# Shaping a minibinder against a Streptomyces NTF2-family protein

Our target is a nuclear transport factor 2 family protein from Streptomyces: MEEDGRSAPPEWVIEFFREIDTLEFGPGFASFTDETEMHCGAGLVLGVEAIKAAFAQFAGPLETSHKVIEYWDHGRVKFLRGEAVMSMTNRPGAVVTMPFMHLYTMSDSDATKVRTIRVTAGPLQLENFVDNVATALAAVC

We start from this 85-residue minibinder: MSLPTLIDKLFRINDLLYNLGNPEAAKVIFAAIEAIASGEVEPIEIEIETNDGKIFTLTISADEDDEELEEELEELIEYLEELEQ

Structure prediction before any mutation:
């Protein structure tokens, strides 16, 4: 038996991060519905279309590459941690690597659908995320 | 409390600390979440300082019978929620 629900991330999680990295949303968001809540700081983003828009807003001026390092499936609750390599699209030579974590709670009525997702971007607030990334990149020098 | 409940409370605290402009304390909570999520069985002692200088020292563990931890986390959540007002 695997440790503590640890597993390889399922395909929809892999697709989800690839689609965030390309901003070409498709099957990676099929588990999200009009009732899915994304919690990011004090902010609440309701519904799959608003969630896509939020990712496009704060990732649009960035080049990102998300990698899931560990994934745990505890049934209706799933955890992951990963690292994102990021740079500004107008300054591709400087990069920052950031840890991130997501917590997914699945729908009671349909365990294939996400009810909530909580996101953290390590040391960076999601409010004004692009400016915070730019500041972190400047500090690396 | 259950592991999912512990993780959810820690995420809530992390969110509150970020919204208060306290990223240093938020990083401490993030590290605790990461350790618990990766299967750490030993208790994790953390210390955070709120924006108004109050110190909270917590011993975080995945022990479901730790009633004291649950009360301490709720106290911290309530305190941070009042600071946010």
């Amino acid at each position: 038996m695997e440790e503590d629900g640890r597993s390889a991330p399922p395909e929809w999680v892999i697709e989800f991060f690839r689609e965030i990295d390309t901003l070409e949303f498709g099957p990676g968001f099929a588990s999200f519905t009009d009732e899915t809540e994304m919690h990011c700081g004090a902010g609440l983003v309701l519904g799959v279309e608003a969630i896509k828009a939020a990712f496009a807003q704060f990732a649009g001026p960035l080049e990102t590459s998300h990698k899931v390092i560990e994934y745990w499936d505890h049934g209706r609750v799933k955890f992951l941690r990963g690292e994102a390599v990021m740079s500004m699209t107008n300054r591709p030579g400087a990069v920052v690597t950031m840890p991130f974590m997501h917590l997914y709670t699945m729908s009671d009525s349909d365990a294939t659908k996400v009810r909530t997702i909580r996101v953290t971007a390590g040391p960076l607030q999601l409010e004004n995320f692009v400016d915070n990334v730019a500041t972190a990149l400047a500090a690396v020098c | 409390m259950s592991l999912p409940t512990l993780i959810d409370k820690l995420f809530r605290i992390n969110d509150l600390l970020y919204n208060l402009g306290n990223p240093e304390a938020a990083k401490v909570i993030f590290a605790a979440i990461e350790a618990i999520a990766s299967g750490e069985v030993e208790p994790i002692e953390i210390e955070i300082e709120t924006n108004d200088g109050k110190i909270f020292t917590l011993t975080i563990s995945a022990d479901e019978d730790d009633e004291e931890l649950e009360e301490e986390l709720e106290e911290l959540i309530e305190y941070l929620e009042e600071l946010e007002q």

The site lies mostly on the target's β-strands. Trp72, Phe79, Met101 and Leu103 offer hydrophobic surface, Arg81 and Arg118 bring positive charge, and loops contribute Gly41, Gly122 and Pro123. The binder meets them with its first two helices.

Every structure and outcome here comes from computation rather than measurement. Each candidate makes a pair of changes to the running best, and we carry them forward only if the prediction improves.

## The core of the interface

We begin with Phe11→Met/Asp15→Asn, in the binder's first helix. This variant is predicted to be a stronger binder than the starting design. Met11 keeps the ring's contacts with target Met101, His102, Leu103, Arg118 and Thr120, and adds Phe79. Asn15 gives up the aspartate's salt bridge to target Arg118 and only grazes Gly41 and Thr120. Flexible methionine may follow this surface better, though we cannot separate the two changes. Both go forward.

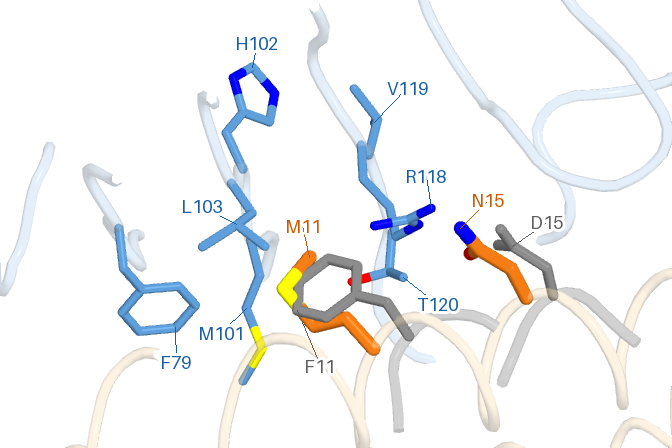
Phe11→Met/Asp15→Asn, with old side chains in gray, new ones in orange, and target residues including Phe79, Met101 and Arg118 in blue. These views use one predicted model apiece and draw its polar contacts as dashes; a bond that most other predictions lack is treated as absent in the text.

If we make Lys27→Ser/Ala37→Met in the second helix, the running best is expected to be far outperformed. Ala37 rests only on target Phe79, whereas Met37 also reaches Leu80, Arg81 and Met101 and makes a backbone hydrogen bond to Arg6. Ser27 brushes target Pro123, where lysine has no stable partner. Elsewhere, binder Leu3 gains target His74 and Phe79, and binder Asn14 hydrogen-bonds to Thr120. Methionine plausibly fills space that alanine leaves empty, but the gain belongs to the pair, and we keep both.

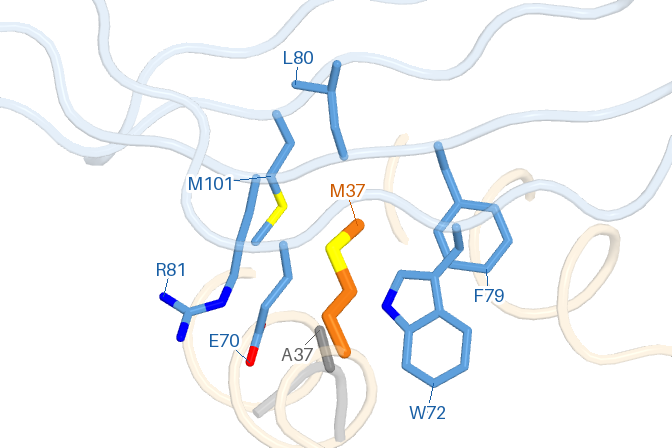
Ala37→Met beside target Phe79, Leu80, Arg81 and Met101.

The Leu3→Ile/Met37→Phe candidate binds much worse, by prediction. Ile3 loses leucine's hold on target His74 and Phe79. Phe37 meets target Trp72 and Phe79 but gives up Leu80, Arg81, Met101 and the bond to Arg6. Both replacements are hydrophobic, so shape seems to matter too.

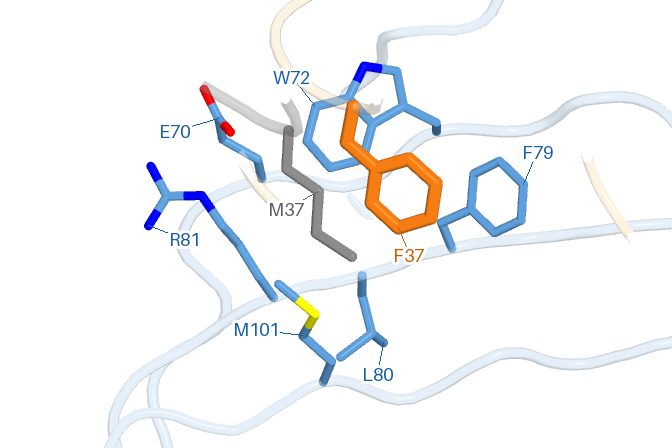
Met37→Phe among target Trp72, Phe79, Arg81 and Met101.

## Around target Arg118

With Arg12→Asn/Asn15→Gly, we get a far weaker predicted binder than the running best. Asn12 stays against target Arg118 and removes a close pairing of positive charges. Gly15, however, loses asparagine's contact with target Gly41 and its hydrogen bond to the Val119 backbone. The binder shifts: its Met11 and Met37 pick up aromatic contacts, while its Leu3 and Asn14 lose their partners. Glycine may also loosen the helix.

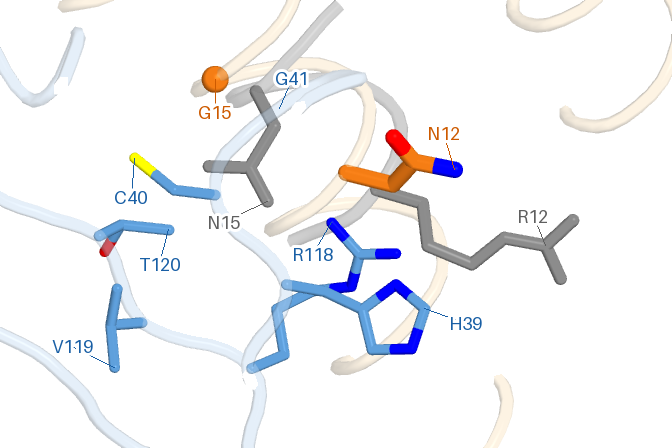
Arg12→Asn/Asn15→Gly near target Gly41, Arg118 and Val119.

Should Met11→Asp/Arg12→Glu go ahead, the running best is expected to remain much the better binder. Beforehand, Met11 lies against target Met101, His102, Leu103 and Arg118, with binder Arg12 also beside Arg118. Afterwards, the binder cannot be reliably placed. Acids look attractive near an arginine, but burying aspartate in methionine's largely nonpolar seat probably costs too much.

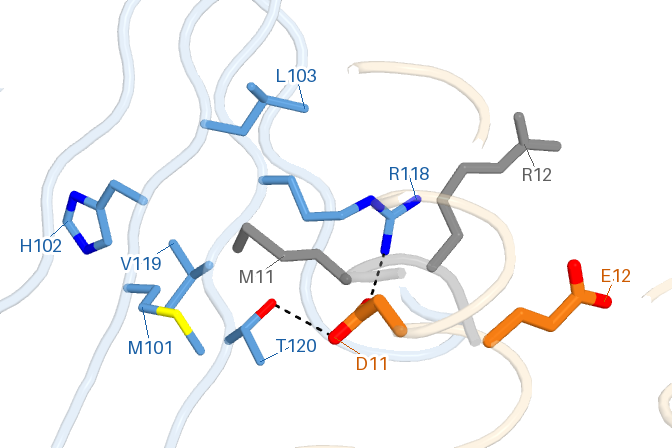
Met11→Asp/Arg12→Glu with target Met101, Leu103 and Arg118.

## The strands and their neighboring loops

The Tyr18→Glu/Met37→His candidate binds far worse in the model. Tyr18 lies along target Gly122 through Gln125 and hydrogen-bonds to the Gly122 backbone; Glu18 retains only a backbone bond to Gln125. His37 settles on target Trp72 and Phe79, as phenylalanine does, suggesting that rings cannot follow methionine's path. Binder Met11 gains target Phe79, but binder Leu3 and Ile7 lose contacts.

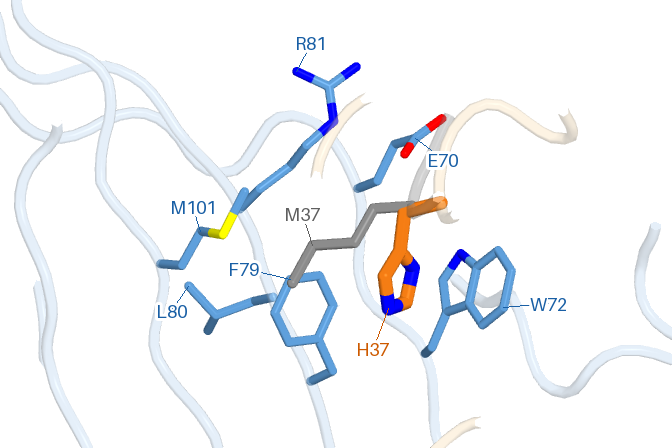
Met37→His beside target Trp72, Phe79 and Arg81.

Next is Asn14→Pro/Phe30→Val, predicted to be a much weaker binder than the running best. Asn14 normally hydrogen-bonds to target Thr120, and binder Phe30 spreads over Pro99, Phe100, Met101, Thr120 and Gly122. The variant has no trustworthy docked arrangement. Proline likely disturbs the helix, and valine is probably too small to replace the ring.

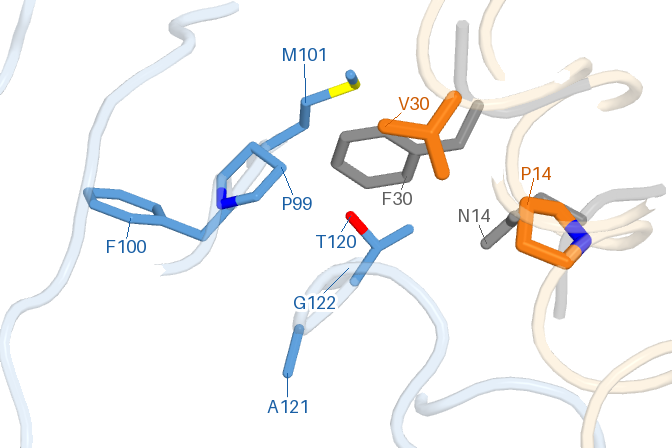
Asn14→Pro/Phe30→Val with target Pro99, Met101, Thr120 and Gly122.

If we adopt Leu3→Val/Asp8→Gly, the running best stays well ahead in computed binding. The shorter Val3 loses target His74 and Phe79. Gly8 merely skims target Leu103 and Arg118, where aspartate supplies packing and a salt bridge. Binder Tyr18 also loses its backbone bond to Gln125. Trimming these side chains appears to remove useful anchors.

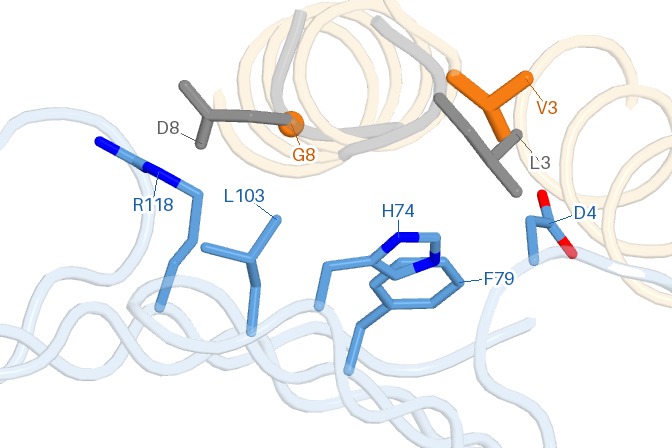
Leu3→Val/Asp8→Gly near target His74, Phe79, Leu103 and Arg118.

The Tyr18→Lys/Met37→Phe variant is modelled to bind far worse. Its placement is uncertain, so we have no new contacts to read. It removes both the ring along the target's Pro123 loop and the methionine reaching Leu80, Arg81 and Met101, plausibly weakening the grip of both helices.

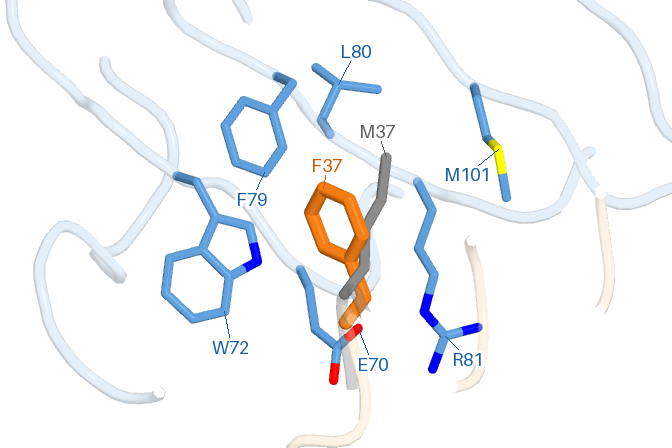
Met37→Phe, laid onto the earlier design's pose, with target Trp72, Phe79 and Met101.

Asn15→Tyr/Glu34→Phe gives a much weaker binder than the running best, according to the prediction. Asn15 fits against target Gly41 and bonds to the Val119 backbone, while binder Glu34 leans on Met101. With rings at both positions, no dependable complex emerges. Crowding and a lost hydrogen bond are reasonable guesses.

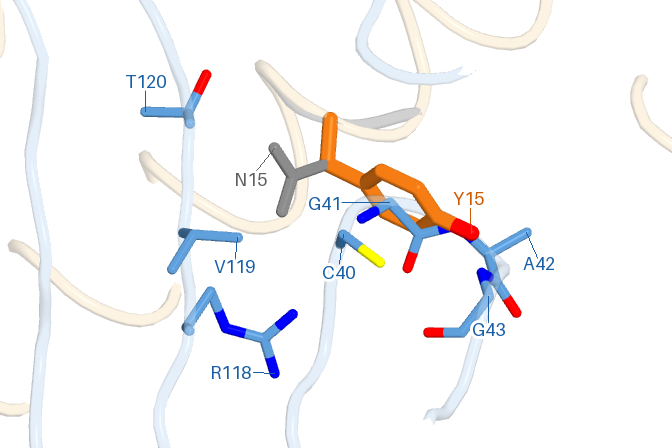
Asn15→Tyr, superimposed on the earlier design's pose, near target Gly41, Ala42 and Val119.

If Phe30→Leu/Ser38→Glu goes ahead, the running best is predicted to win by a wide margin. Glu38 turns serine's glancing contact with target Arg81 into a salt bridge. But Leu30 keeps only target Pro99 and Met101, losing Phe100, Thr120 and Gly122. Binder Met37 gains Trp72, while binder Asn14 and Tyr18 let go of Thr120 and Pro123. The new charge pair apparently cannot repay those losses.

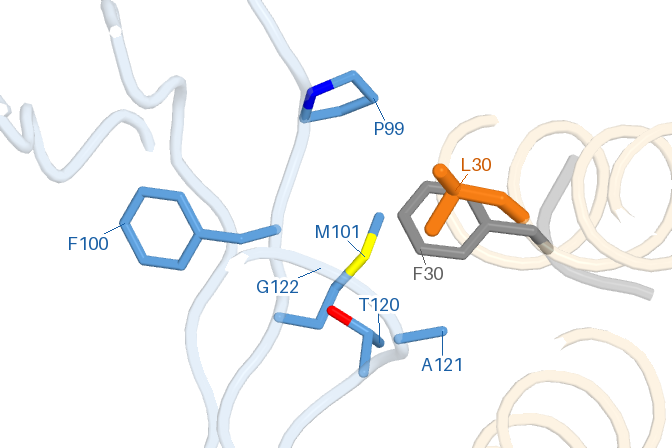
Phe30→Leu against target Pro99, Phe100, Met101 and Thr120.

## The rim of the interface

The Asn19→Gly/Pro23→Glu candidate binds better, by prediction. Asn19 lightly touches target Gly41, Ala42 and Gln125, and Gly19 still brushes the first two. Binder position 23 has no lasting contact either way, and binder Leu3 loses target His74. These contacts do not explain the gain; perhaps the turn between the helices sits more comfortably. This becomes the running best.

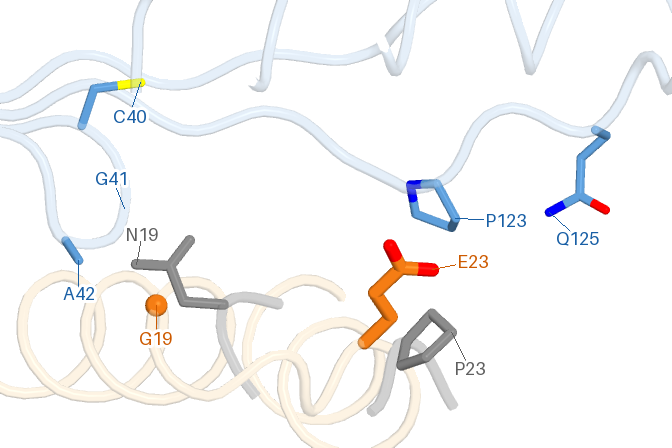
Asn19→Gly/Pro23→Glu near target Gly41, Ala42, Pro123 and Gln125.

The Leu3→Tyr/Ile7→Lys variant is a far weaker predicted binder than that new running best. Leu3 now sits on target Trp72 and Phe79, and binder Ile7 on Phe79 and Leu103. The variant finds no convincing position, possibly because it pushes a bulky ring and a charge into this hydrophobic patch.

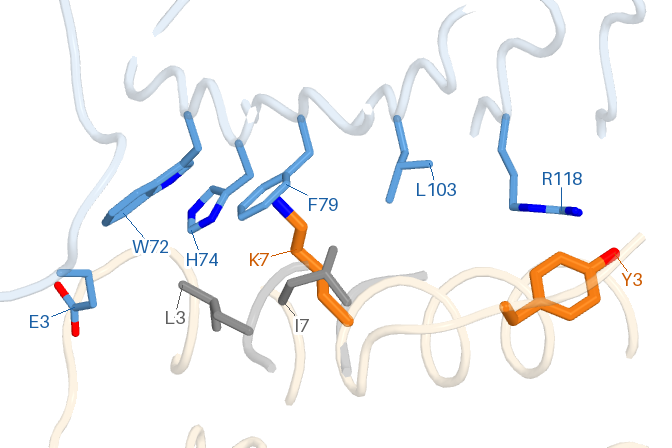
Leu3→Tyr/Ile7→Lys, laid onto the earlier design's pose, with target Trp72, Phe79 and Leu103.

## Across target Met101 and Leu103

If we introduce Phe30→Leu/Met37→Arg, the running best is expected to bind much better than the variant. Binder Phe30 and Met37 both touch target Met101, with the ring extending to Gly122 and the methionine to Arg81. The new complex is too uncertain to interpret. Leucine probably covers less surface, and arginine may be repelled by target Arg81.

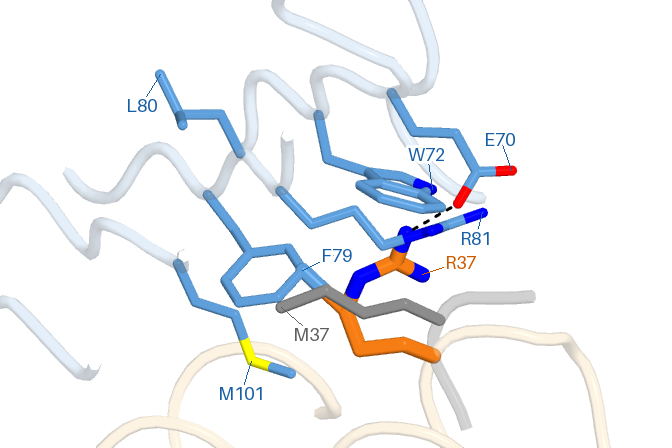
Met37→Arg among target Phe79, Leu80, Arg81 and Met101.

Asp8→Trp/Asn15→Trp binds far worse in the calculation. In the running best, Asp8 forms a salt bridge with target Arg118, and binder Asn15 hydrogen-bonds to both Arg118 and the Val119 backbone. The variant cannot be placed with confidence. Two tryptophans likely dismantle this polar network and crowd its space.

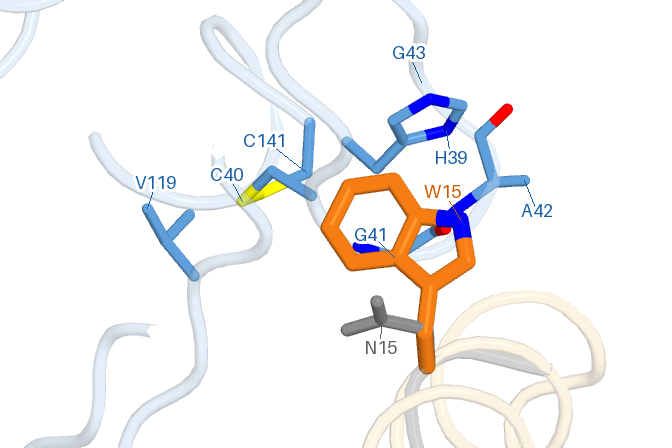
Asn15→Trp, superimposed on the earlier design's pose, beside target His39, Gly41 and Val119.

The Asp8→Gln/Phe30→Trp candidate is predicted to be a much weaker binder than the running best. Gln8 keeps target Leu103 but loses the Arg118 salt bridge, while Trp30 touches the same residues as phenylalanine. Binder Glu34 trades target Met101 for a salt bridge to Arg81, binder Tyr18 gains a bond to the Gly122 backbone, and binder Asn14 loses packing against Thr120. The missing charge, the larger ring, or both could be responsible.

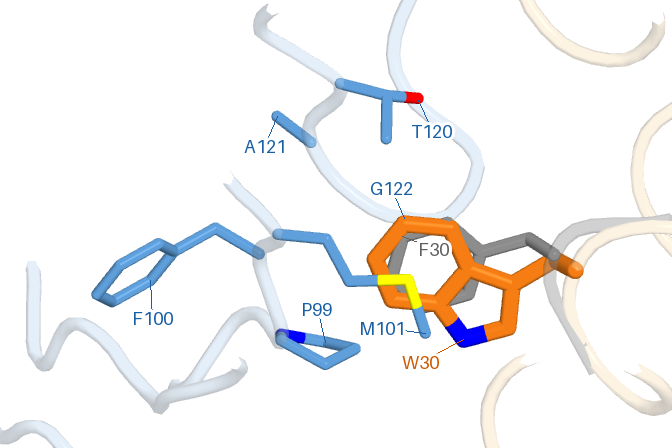
Phe30→Trp against target Pro99, Met101, Thr120 and Ala121.

## What this target wants

The best design overall carries Phe11→Met/Asp15→Asn/Asn19→Gly/Pro23→Glu/Lys27→Ser/Ala37→Met. Its interface is confidently modelled, and its predicted binding is far better than at the start.

Here is its sequence: MSLPTLIDKLMRINNLLYGLGNEEAASVIFAAIEAIMSGEVEPIEIEIETNDGKIFTLTISADEDDEELEEELEELIEYLEELEQ

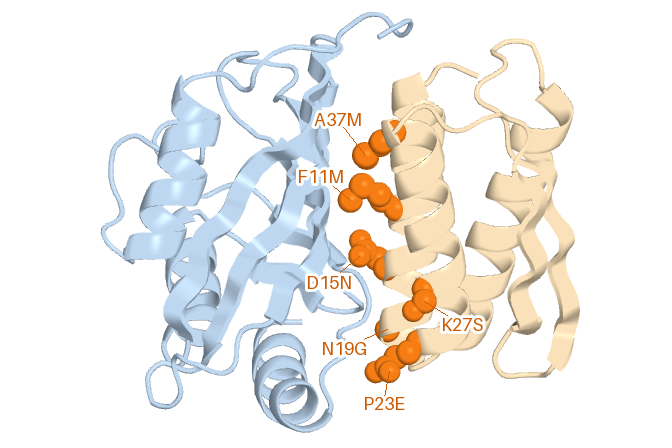
The whole final complex, with the target in pale blue, the binder in pale orange, and side chains that differ from the start as orange spheres.

Since changes come in pairs, our lessons about single positions are inferences. The predictions favor a well-fitted hydrophobic face: binder Leu3 and Ile7 around target Phe79, binder Met11 over Met101 and Leu103, binder Phe30 between Pro99 and Gly122, and a flexible binder Met37 reaching along Phe79 to Arg81.

Alongside it, they favor compact polar partners: binder Asp8 for target Arg118, Asn14 for target Thr120, and Asn15 for target Arg118 and the Val119 backbone. They also favor keeping the binder's Tyr18 and a small Ser27 near the target's Pro123 loop, and pairing binder Gly19 with Glu23.

On the binder, they argue against charges at 7, 11, 18 or 37, rings at 37, β-branched or aromatic residues at 3, and shrinking or enlarging Phe30. They likewise discourage losing the acid at 8, proline at 14, and glycine or bulky rings at 15. An added salt bridge to target Arg81 does not appear to make up for disturbing these anchors.